# Sequence variants of a minibinder against RuvC

The target was the bacterial Holliday junction nuclease RuvC.

Target sequence: MKILIGLDLATKLGISVFDITSEKLVFSDSVKLPKGDTQLRVLALYDYLKEMFNKYKPTEIAVEDVFLPAKTSPRTPIALGELRGIARLCAAQNNLPVFFYPARKVKMAITGFGNACKDDIVCWIQNEFKIKVKDDNEADAISIGYTHLLERRFLACVSGG

Starting binder sequence: GREAAFDAFVARAQRLLDEAERHLRASPNSGSPAGLFSARLLRRARAHLAALRPWFERAQRNAGDDDEQADADLQESLDYHTRYFLSIYRVAMQ

Here is the predicted structure of the unmutated complex.
Amino acid sequence: MKILIGLDLATKLGISVFDITSEKLVFSDSVKLPKGDTQLRVLALYDYLKEMFNKYKPTEIAVEDVFLPAKTSPRTPIALGELRGIARLCAAQNNLPVFFYPARKVKMAITGFGNACKDDIVCWIQNEFKIKVKDDNEADAISIGYTHLLERRFLACVSGG
Amino acid sequence: GREAAFDAFVARAQRLLDEAERHLRASPNSGSPAGLFSARLLRRARAHLAALRPWFERAQRNAGDDDEQADADLQESLDYHTRYFLSIYRVAMQ
């Protein structure tokens, strides 16, 4: 059985779990990480991912590739890099491939246009998977996972083999 | 224009989905796990296609008639969705 975990590593952690073969959503959530101390935040992320990897035994990880606005504080890129580093560490410990997707590609996969707004994404996700999400982070994590499922299917078409 | 290109794309996508659905209905394996997966993908694809029109209309309200960027954005979207529908068609026709 092949399991995909999709991650939105932002102000809150978004997570999605998909069965790759059936493309069905198995689980999704959003989780607040501790504020203030960076060490507590990265430890919480590490512990959470270890728990989820143990529970679901994923075979592939998908993450939104972070594009920072042209004008941002230097601390924002550093903080995001720390979370990505922890996700990569957890994946490496389990010998898992990690795939990164730009926000524009994720929006394209969901709505058909790379400049979609968050409300459009949330509406589509809830209708497609027949769920109510807690917030945008959960919806984004589902969107990231769905994008990876589409890209897998595209690669299968190219391989033709 | 953009509306004509969008309408032509919709017609093509509908023909692909119609053909794939006919093939699936005729298949002795339509009740198998692979057939049920194909049926779910086809239902998802029809819902997705239906949802594209409101999206297109919003994009049109924000664009001028001779907007080269809007032309390029639409073509990018249509190319992506052509790949999307073909990928589902290929799965269903196996």
């Amino acid at each position: 059985m092949k399991i995909l975990i999709g991650l939105d590593l932002a102000t809150k952690l978004g997570i999605s779990v998909f069965d790759i073969t059936s493309e069905k959503l198995v689980f999704s959530d959003s989780v607040k990480l501790p504020k203030g101390d960076t060490q507590l935040r990265v430890l919480a992320l590490y512990d959470y991912l270890k728990e989820m990897f143990n529970k679901y035994k994923p075979t592939e990880i998908a993450v939104e590739d972070v594009f920072l606005p042209a004008k941002t504080s230097p601390r924002t890129p550093i903080a995001l890099g720390e979370l990505r580093g922890i996700a990569r560490l957890c994946a490496a410990q389990n010998n898992l491939p990690v795939f990164f997707y730009p926000a524009r590609k994720v929006k394209m996969a969901i709505t058909g246009f790379g400049n979609a707004c968050k409300d459009d994404i949330v509406c589509w996700i809830q209708n497609e998977f027949k769920i109510k999400v807690k917030d945008d982070n959960e919806a984004d994590a589902i969107s990231i996972g769905y994008t990876h499922l589409l890209e897998r299917r595209f690669l299968a078409c190219v391989s033709g083999g | 224009g953009r509306e004509a290109a969008f309408d032509a794309f919709v017609a093509r996508a509908q023909r692909l989905l119609d053909e794939a659905e006919r093939h699936l209905r005729a298949s002795p394996n339509s009740g198998s796990p692979a057939g049920l997966f194909s049926a779910r993908l086809l239902r998802r694809a029809r819902a997705h296609l239906a949802a594209l029109r409101p999206w297109f209309e919003r994009a049109q309200r924000n664009a001028g008639d001779d907007d080269e960027q809007a032309d390029a954005d639409l073509q990018e979207s249509l190319d992506y969705h052509t790949r999307y529908f073909l990928s589902i068609y290929r799965v269903a026709m196996q």

All structures and binding outcomes described here were computed, and none was measured.

## 1. Y80F

Carrying Y80F, the binder formed a far stronger predicted interaction than the starting design and became the baseline. In binder helix 3, Tyr80 had rested against target Met108, Ala109 and Phe154. Phe80 kept these contacts and also reached target Gly112 and Leu150, suggesting that, in this background, the ring settled better into the nonpolar patch without its hydroxyl. Elsewhere, binder Leu52 met target Phe113, while binder Arg58 lost its salt bridge to target Asp120.

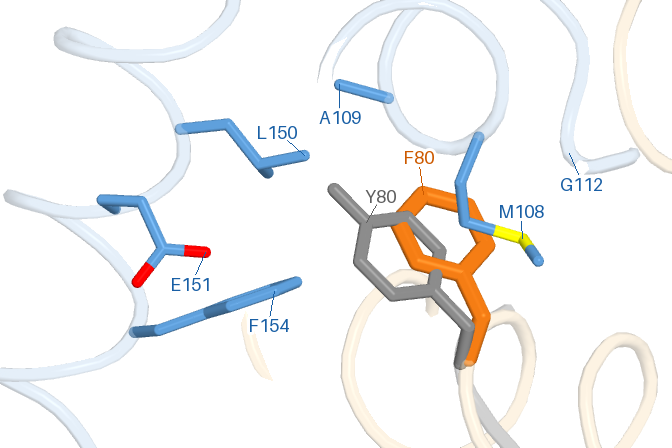
Y80F, with the old side chain in gray, the new one in orange and target residues, including Met108, Leu150 and Phe154, in blue. Here and below, any dashes link polar atoms that lie close in one sampled model; a bond that most other predictions lack is treated as absent in the text.

## 2. F37L, L41P and E76K

Predicted binding after F37L, L41P and E76K was far weaker, and the changes were dropped. In the baseline, binder Phe37 had contacted target Ser22 and Glu23, Leu41 had touched target Arg153, and Glu76 had paired with target Arg104. The variant could not be placed reliably, so its contacts were unknown. Proline may have distorted binder helix 2, and lysine may have repelled target Arg104.

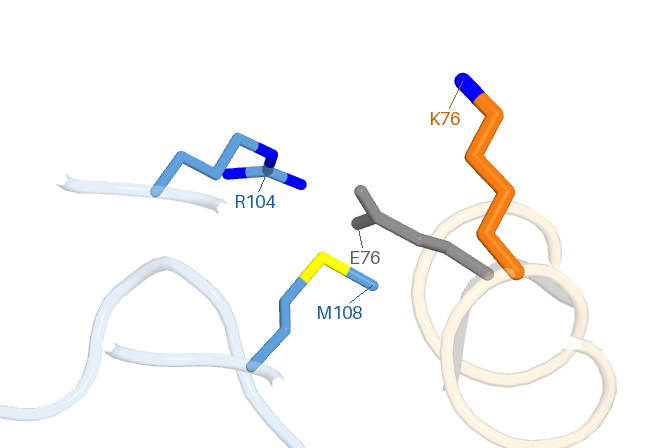
E76K beside target Arg104 and Met108.

## 3. A47R and A59Q

Benchmarked against the baseline, the design with A47R and A59Q ranked higher for predicted binding, and both changes were carried forward. Neither alanine, both in binder helix 2, had touched the target consistently. Arg47 reached target Trp124 and formed a salt bridge with target Glu128, whereas Gln59 found no stable partner. Binder Arg90 lost a hydrogen bond to the backbone of target Cys157. The added charge pair offered a plausible explanation, although neither change was tested alone.

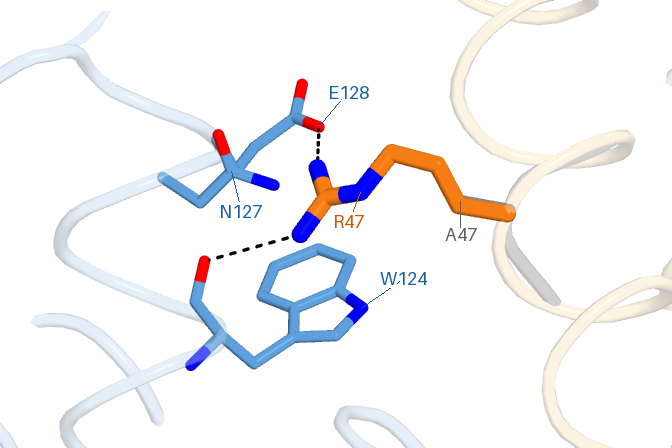
A47R with target Trp124, Asn127 and Glu128.

## 4. L52Y, D73H and Y84M

Engineered into the baseline, L52Y, D73H and Y84M greatly loosened predicted binding and were not kept. Binder Leu52 had lain against target Phe113, Asp73 had grazed target Arg104, and Tyr84 had contacted target Leu150 while hydrogen-bonding to target Tyr146. No dependable arrangement emerged for the new complex. Crowding at position 52 or loss of the ring at position 84 therefore remained conjectures.

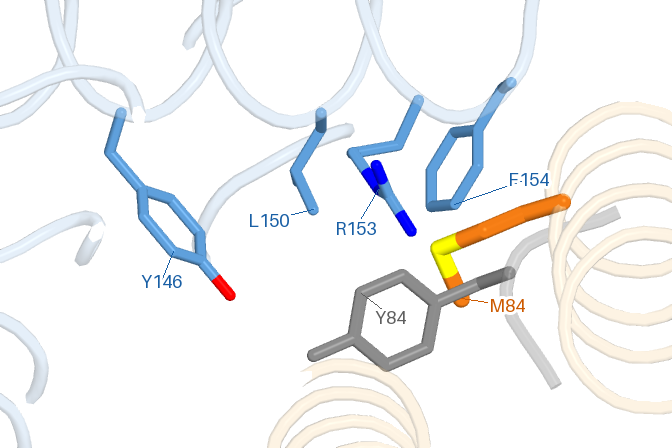
Y84M among target Tyr146, Leu150, Arg153 and Phe154.

## 5. W55R, F80Y and H81N

With W55R, F80Y and H81N, the binder formed a far stronger modelled interaction than the baseline and replaced it. Binder Trp55 had leaned on target Phe113; Arg55 did so too and added a hydrogen bond to the backbone of target Thr111. Binder Asn81 exchanged histidine's packing against target Gly112 and Phe113 for a hydrogen bond to the Gly112 backbone. Binder Arg58 regained its salt bridge with target Asp120, Gln59 engaged target Phe113 and Asn115, and Arg44 no longer lay near the like charge of target Arg153. Binder His48 and Tyr84 each lost a hydrogen bond.

F80Y reversed the change in design 1 and gave up the contacts with target Gly112 and Leu150. The new polar interactions may have outweighed that loss, but the individual contributions were not separated.

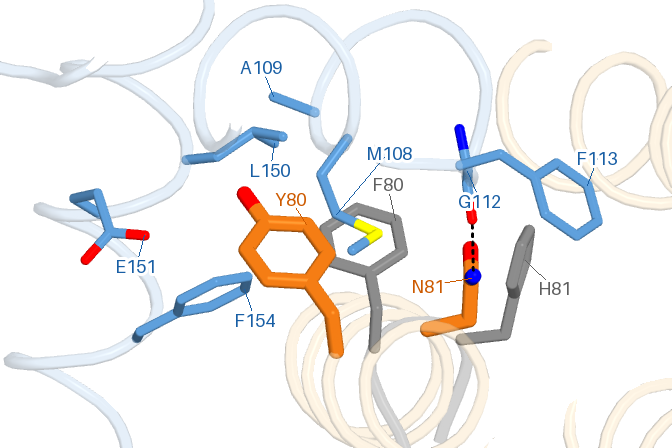
F80Y and H81N with target residues including Met108, Gly112, Phe113 and Phe154.

## 6. R47A and S77M

Computed binding after R47A and S77M was weaker, so design 5 remained the baseline. Binder Ala47 lacked the salt bridge to target Glu128. In binder helix 3, Met77 still touched target Phe113 but lost serine's contact with target Met108 and its hydrogen bond to the target Gly112 backbone. Binder Arg44 also approached target Arg153 again. Either substitution could have been responsible.

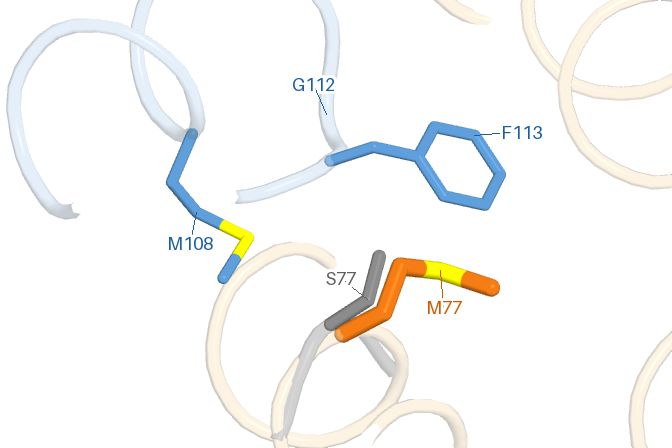
S77M beside target Met108, Gly112 and Phe113.

## 7. F56Y

Compared with the baseline, the F56Y design ranked about equally for predicted binding and was not adopted. Binder Phe56, in helix 2, had only brushed target Phe113, whereas Tyr56 packed against it. Closer contact at this position apparently added little.

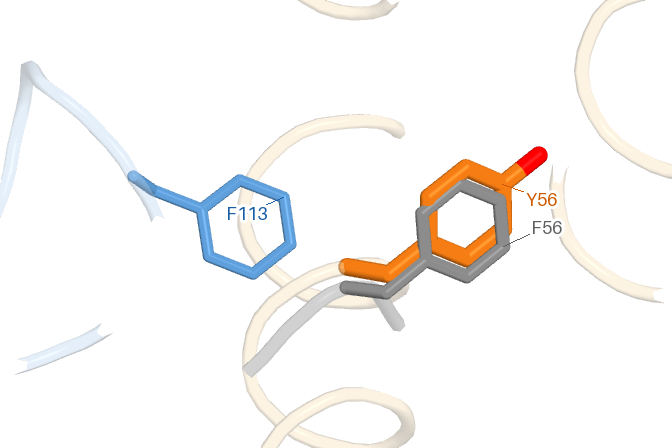
F56Y next to target Phe113.

## 8. H48L

Introduced into the baseline, H48L roughly preserved predicted binding and was not retained. Binder His48, in helix 2, had rested on target Thr111, while Leu48 met target Trp124 instead. Binder Arg44 lost its salt bridge to target Glu23, which may have offset any benefit from the nonpolar contact.

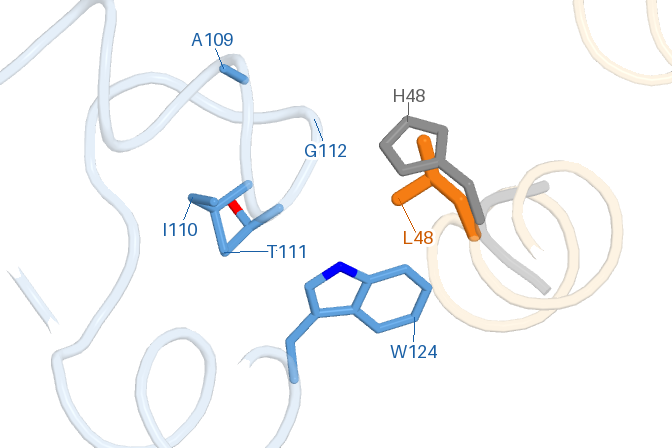
H48L with target residues including Thr111 and Trp124.

## 9. R55M and R90A

Carrying R55M and R90A, the binder formed a predicted interaction that approximately matched that of the baseline, which stayed in place. Binder Met55 lost the hydrogen bond to target Thr111 but lay against target Phe113, Ala116 and Asp120. In binder helix 3, Ala90 only skimmed target Cys157, whose backbone Arg90 had hydrogen-bonded. Neither arginine appeared essential.

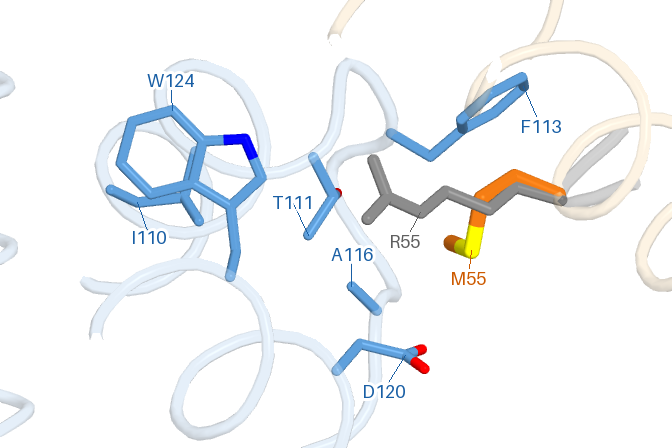
R55M with target residues including Phe113, Ala116 and Asp120.

## 10. H48R, Q59E and R90V

Modelled binding after H48R, Q59E and R90V was about the same, and the baseline was unchanged. Binder Arg48 replaced packing against target Thr111 with hydrogen bonds to the backbone of target Met108 and Ala109. Binder Glu59 and Val90 still touched target Phe113 and Cys157, respectively, but the hydrogen bonds to target Asn115 and Cys157 disappeared. These gains and losses may have cancelled.

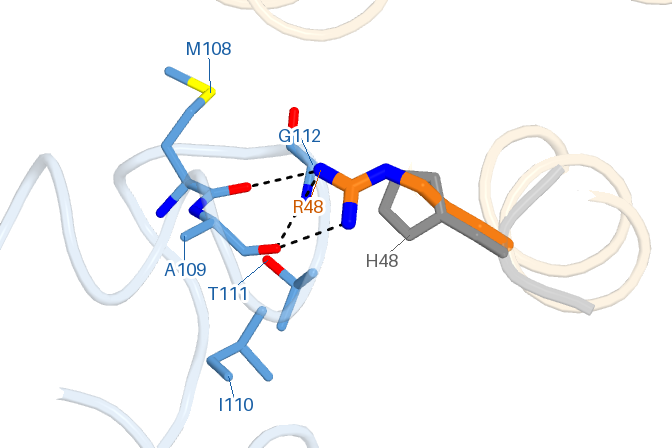
H48R alongside target Met108 through Gly112.

## 11. R44S, L52V and F56V

Benchmarked against the baseline, the design with R44S, L52V and F56V ranked lower for predicted binding and was set aside. In binder helix 2, Arg44 had bridged target Glu23 and Glu128 while lying against target Trp124 and Tyr146. Ser44 offered only a hydrogen bond to that Glu128. Binder Val52 largely withdrew from target Phe113 as Val56 moved closer. A short, neutral side chain probably suited the acidic site poorly, although the valines could also have contributed.

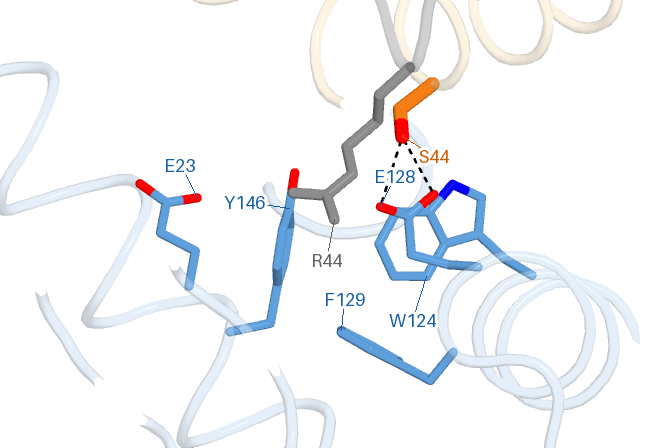
R44S with target residues including Glu23, Trp124, Glu128 and Tyr146.

## 12. R40H

Engineered into the baseline, R40H left predicted binding essentially unchanged and was not carried forward. Binder Arg40, in helix 2, had hydrogen-bonded to the backbone of target Ser22 but sat near the positive charge of target Lys24. His40 made only glancing contact with target Glu128. Relief of repulsion may have compensated for the lost bond.

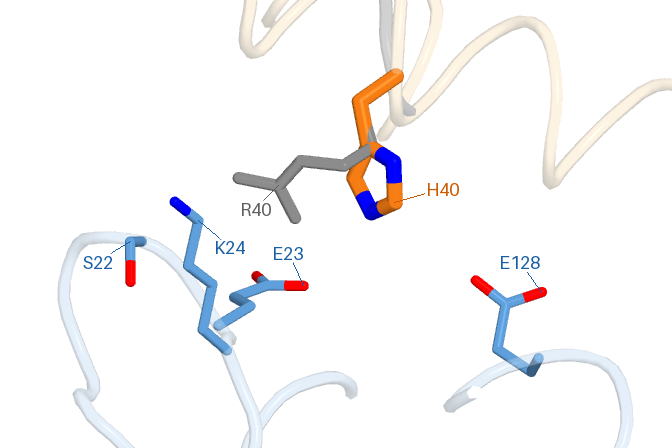
R40H near target Ser22, Glu23, Lys24 and Glu128.

## 13. R47H, R55V and E76D

With R47H, R55V and E76D, the computed interaction roughly matched that of the baseline, which was retained. Binder His47 replaced the salt bridge to target Glu128 with a hydrogen bond and also touched target Trp124 and Asn127. Binder Val55 lost target Thr111 but contacted target Phe113 and Asp120. Binder Asp76 no longer reached target Met108 yet still paired with target Arg104. Each position thus kept a partner, which may explain the tolerance.

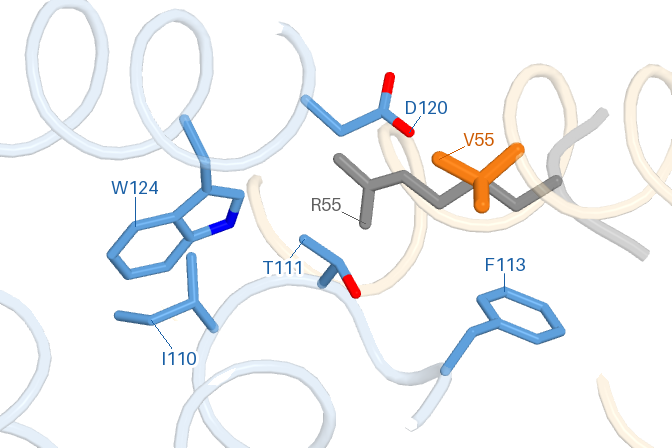
R55V with target residues including Thr111, Phe113 and Asp120.

## 14. F56V and Y84V

Predicted binding after F56V and Y84V was weaker, and both changes were discarded. Binder Val56 met target Phe113 more fully than Phe56 had, and Val84 kept target Leu150 while adding target Phe154, so these contacts did not explain the decline. An indirect effect was possible, since binder Ser77 lost target Met108 and binder Arg44 drew near target Arg153.

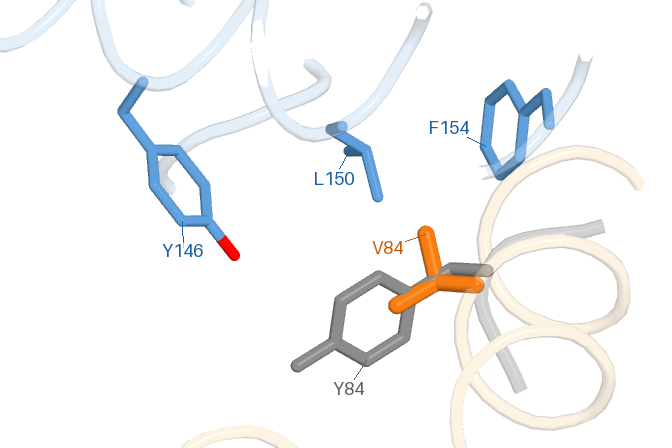
Y84V beside target Tyr146, Leu150 and Phe154.

## 15. R55K, S77M and R90S

Against the baseline, the design with R55K, S77M and R90S ranked lower for predicted binding and was not kept. Binder Lys55, Met77 and Ser90 retained some packing, but the hydrogen bonds to the backbone of target Thr111, Gly112 and Cys157 were gone. Binder Arg58 and Gln59 also lost their polar links to target Asp120 and Asn115. Positions 55 and 90 had tolerated other replacements, and design 6 shared S77M, which made that change a likely but unproven contributor.

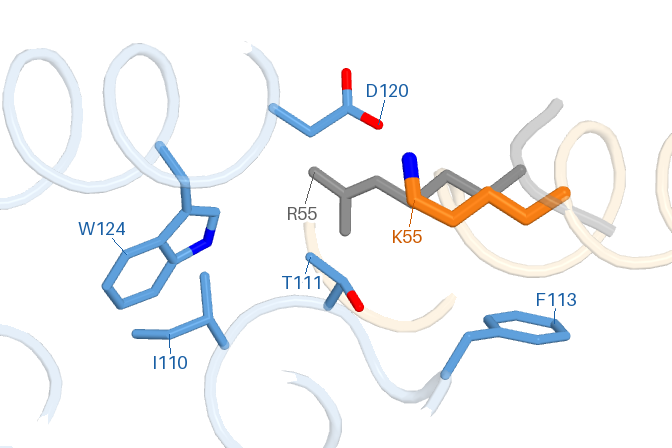
R55K with target residues including Thr111, Phe113 and Asp120.

## Best design and preferences of the target

Design 5 was the best overall, with far stronger predicted binding than the start. It differed by A47R, W55R, A59Q and H81N, position 80 having returned to tyrosine.

Final binder sequence: GREAAFDAFVARAQRLLDEAERHLRASPNSGSPAGLFSARLLRRARRHLAALRPRFERQQRNAGDDDEQADADLQESLDYNTRYFLSIYRVAMQ

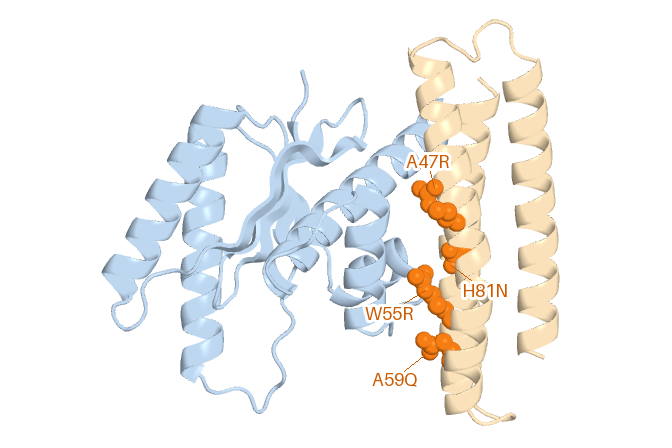
The final complex, with the target in pale blue, the binder in pale orange and side chains that differ from the start as orange spheres.

Along binder helix 2, the predictions favored long, positive side chains facing the target's acidic residues: Arg44 at target Glu23 and Glu128, Arg47 at Glu128, and Arg58 at target Asp120. Histidine also appeared acceptable at position 47. Along helix 3, they favored an acidic residue at 76 opposite target Arg104, small hydrogen-bonding residues at 77 and 81 beside the target Gly112 backbone, and aromatic rings at 80 and 84 over target Met108, Leu150 and Phe154. Phenylalanine outperformed tyrosine at 80 in the only isolated comparison. Binder Leu52, Arg55 and Gln59 covered target Phe113, and positions 40, 48, 55, 59 and 90 tolerated some variation.

The predictions argued against proline within helix 2, a positive charge at 76, methionine at 77, a short side chain at 44, and replacement of Leu52 or Tyr84, although each of these cautions came from designs with several changes.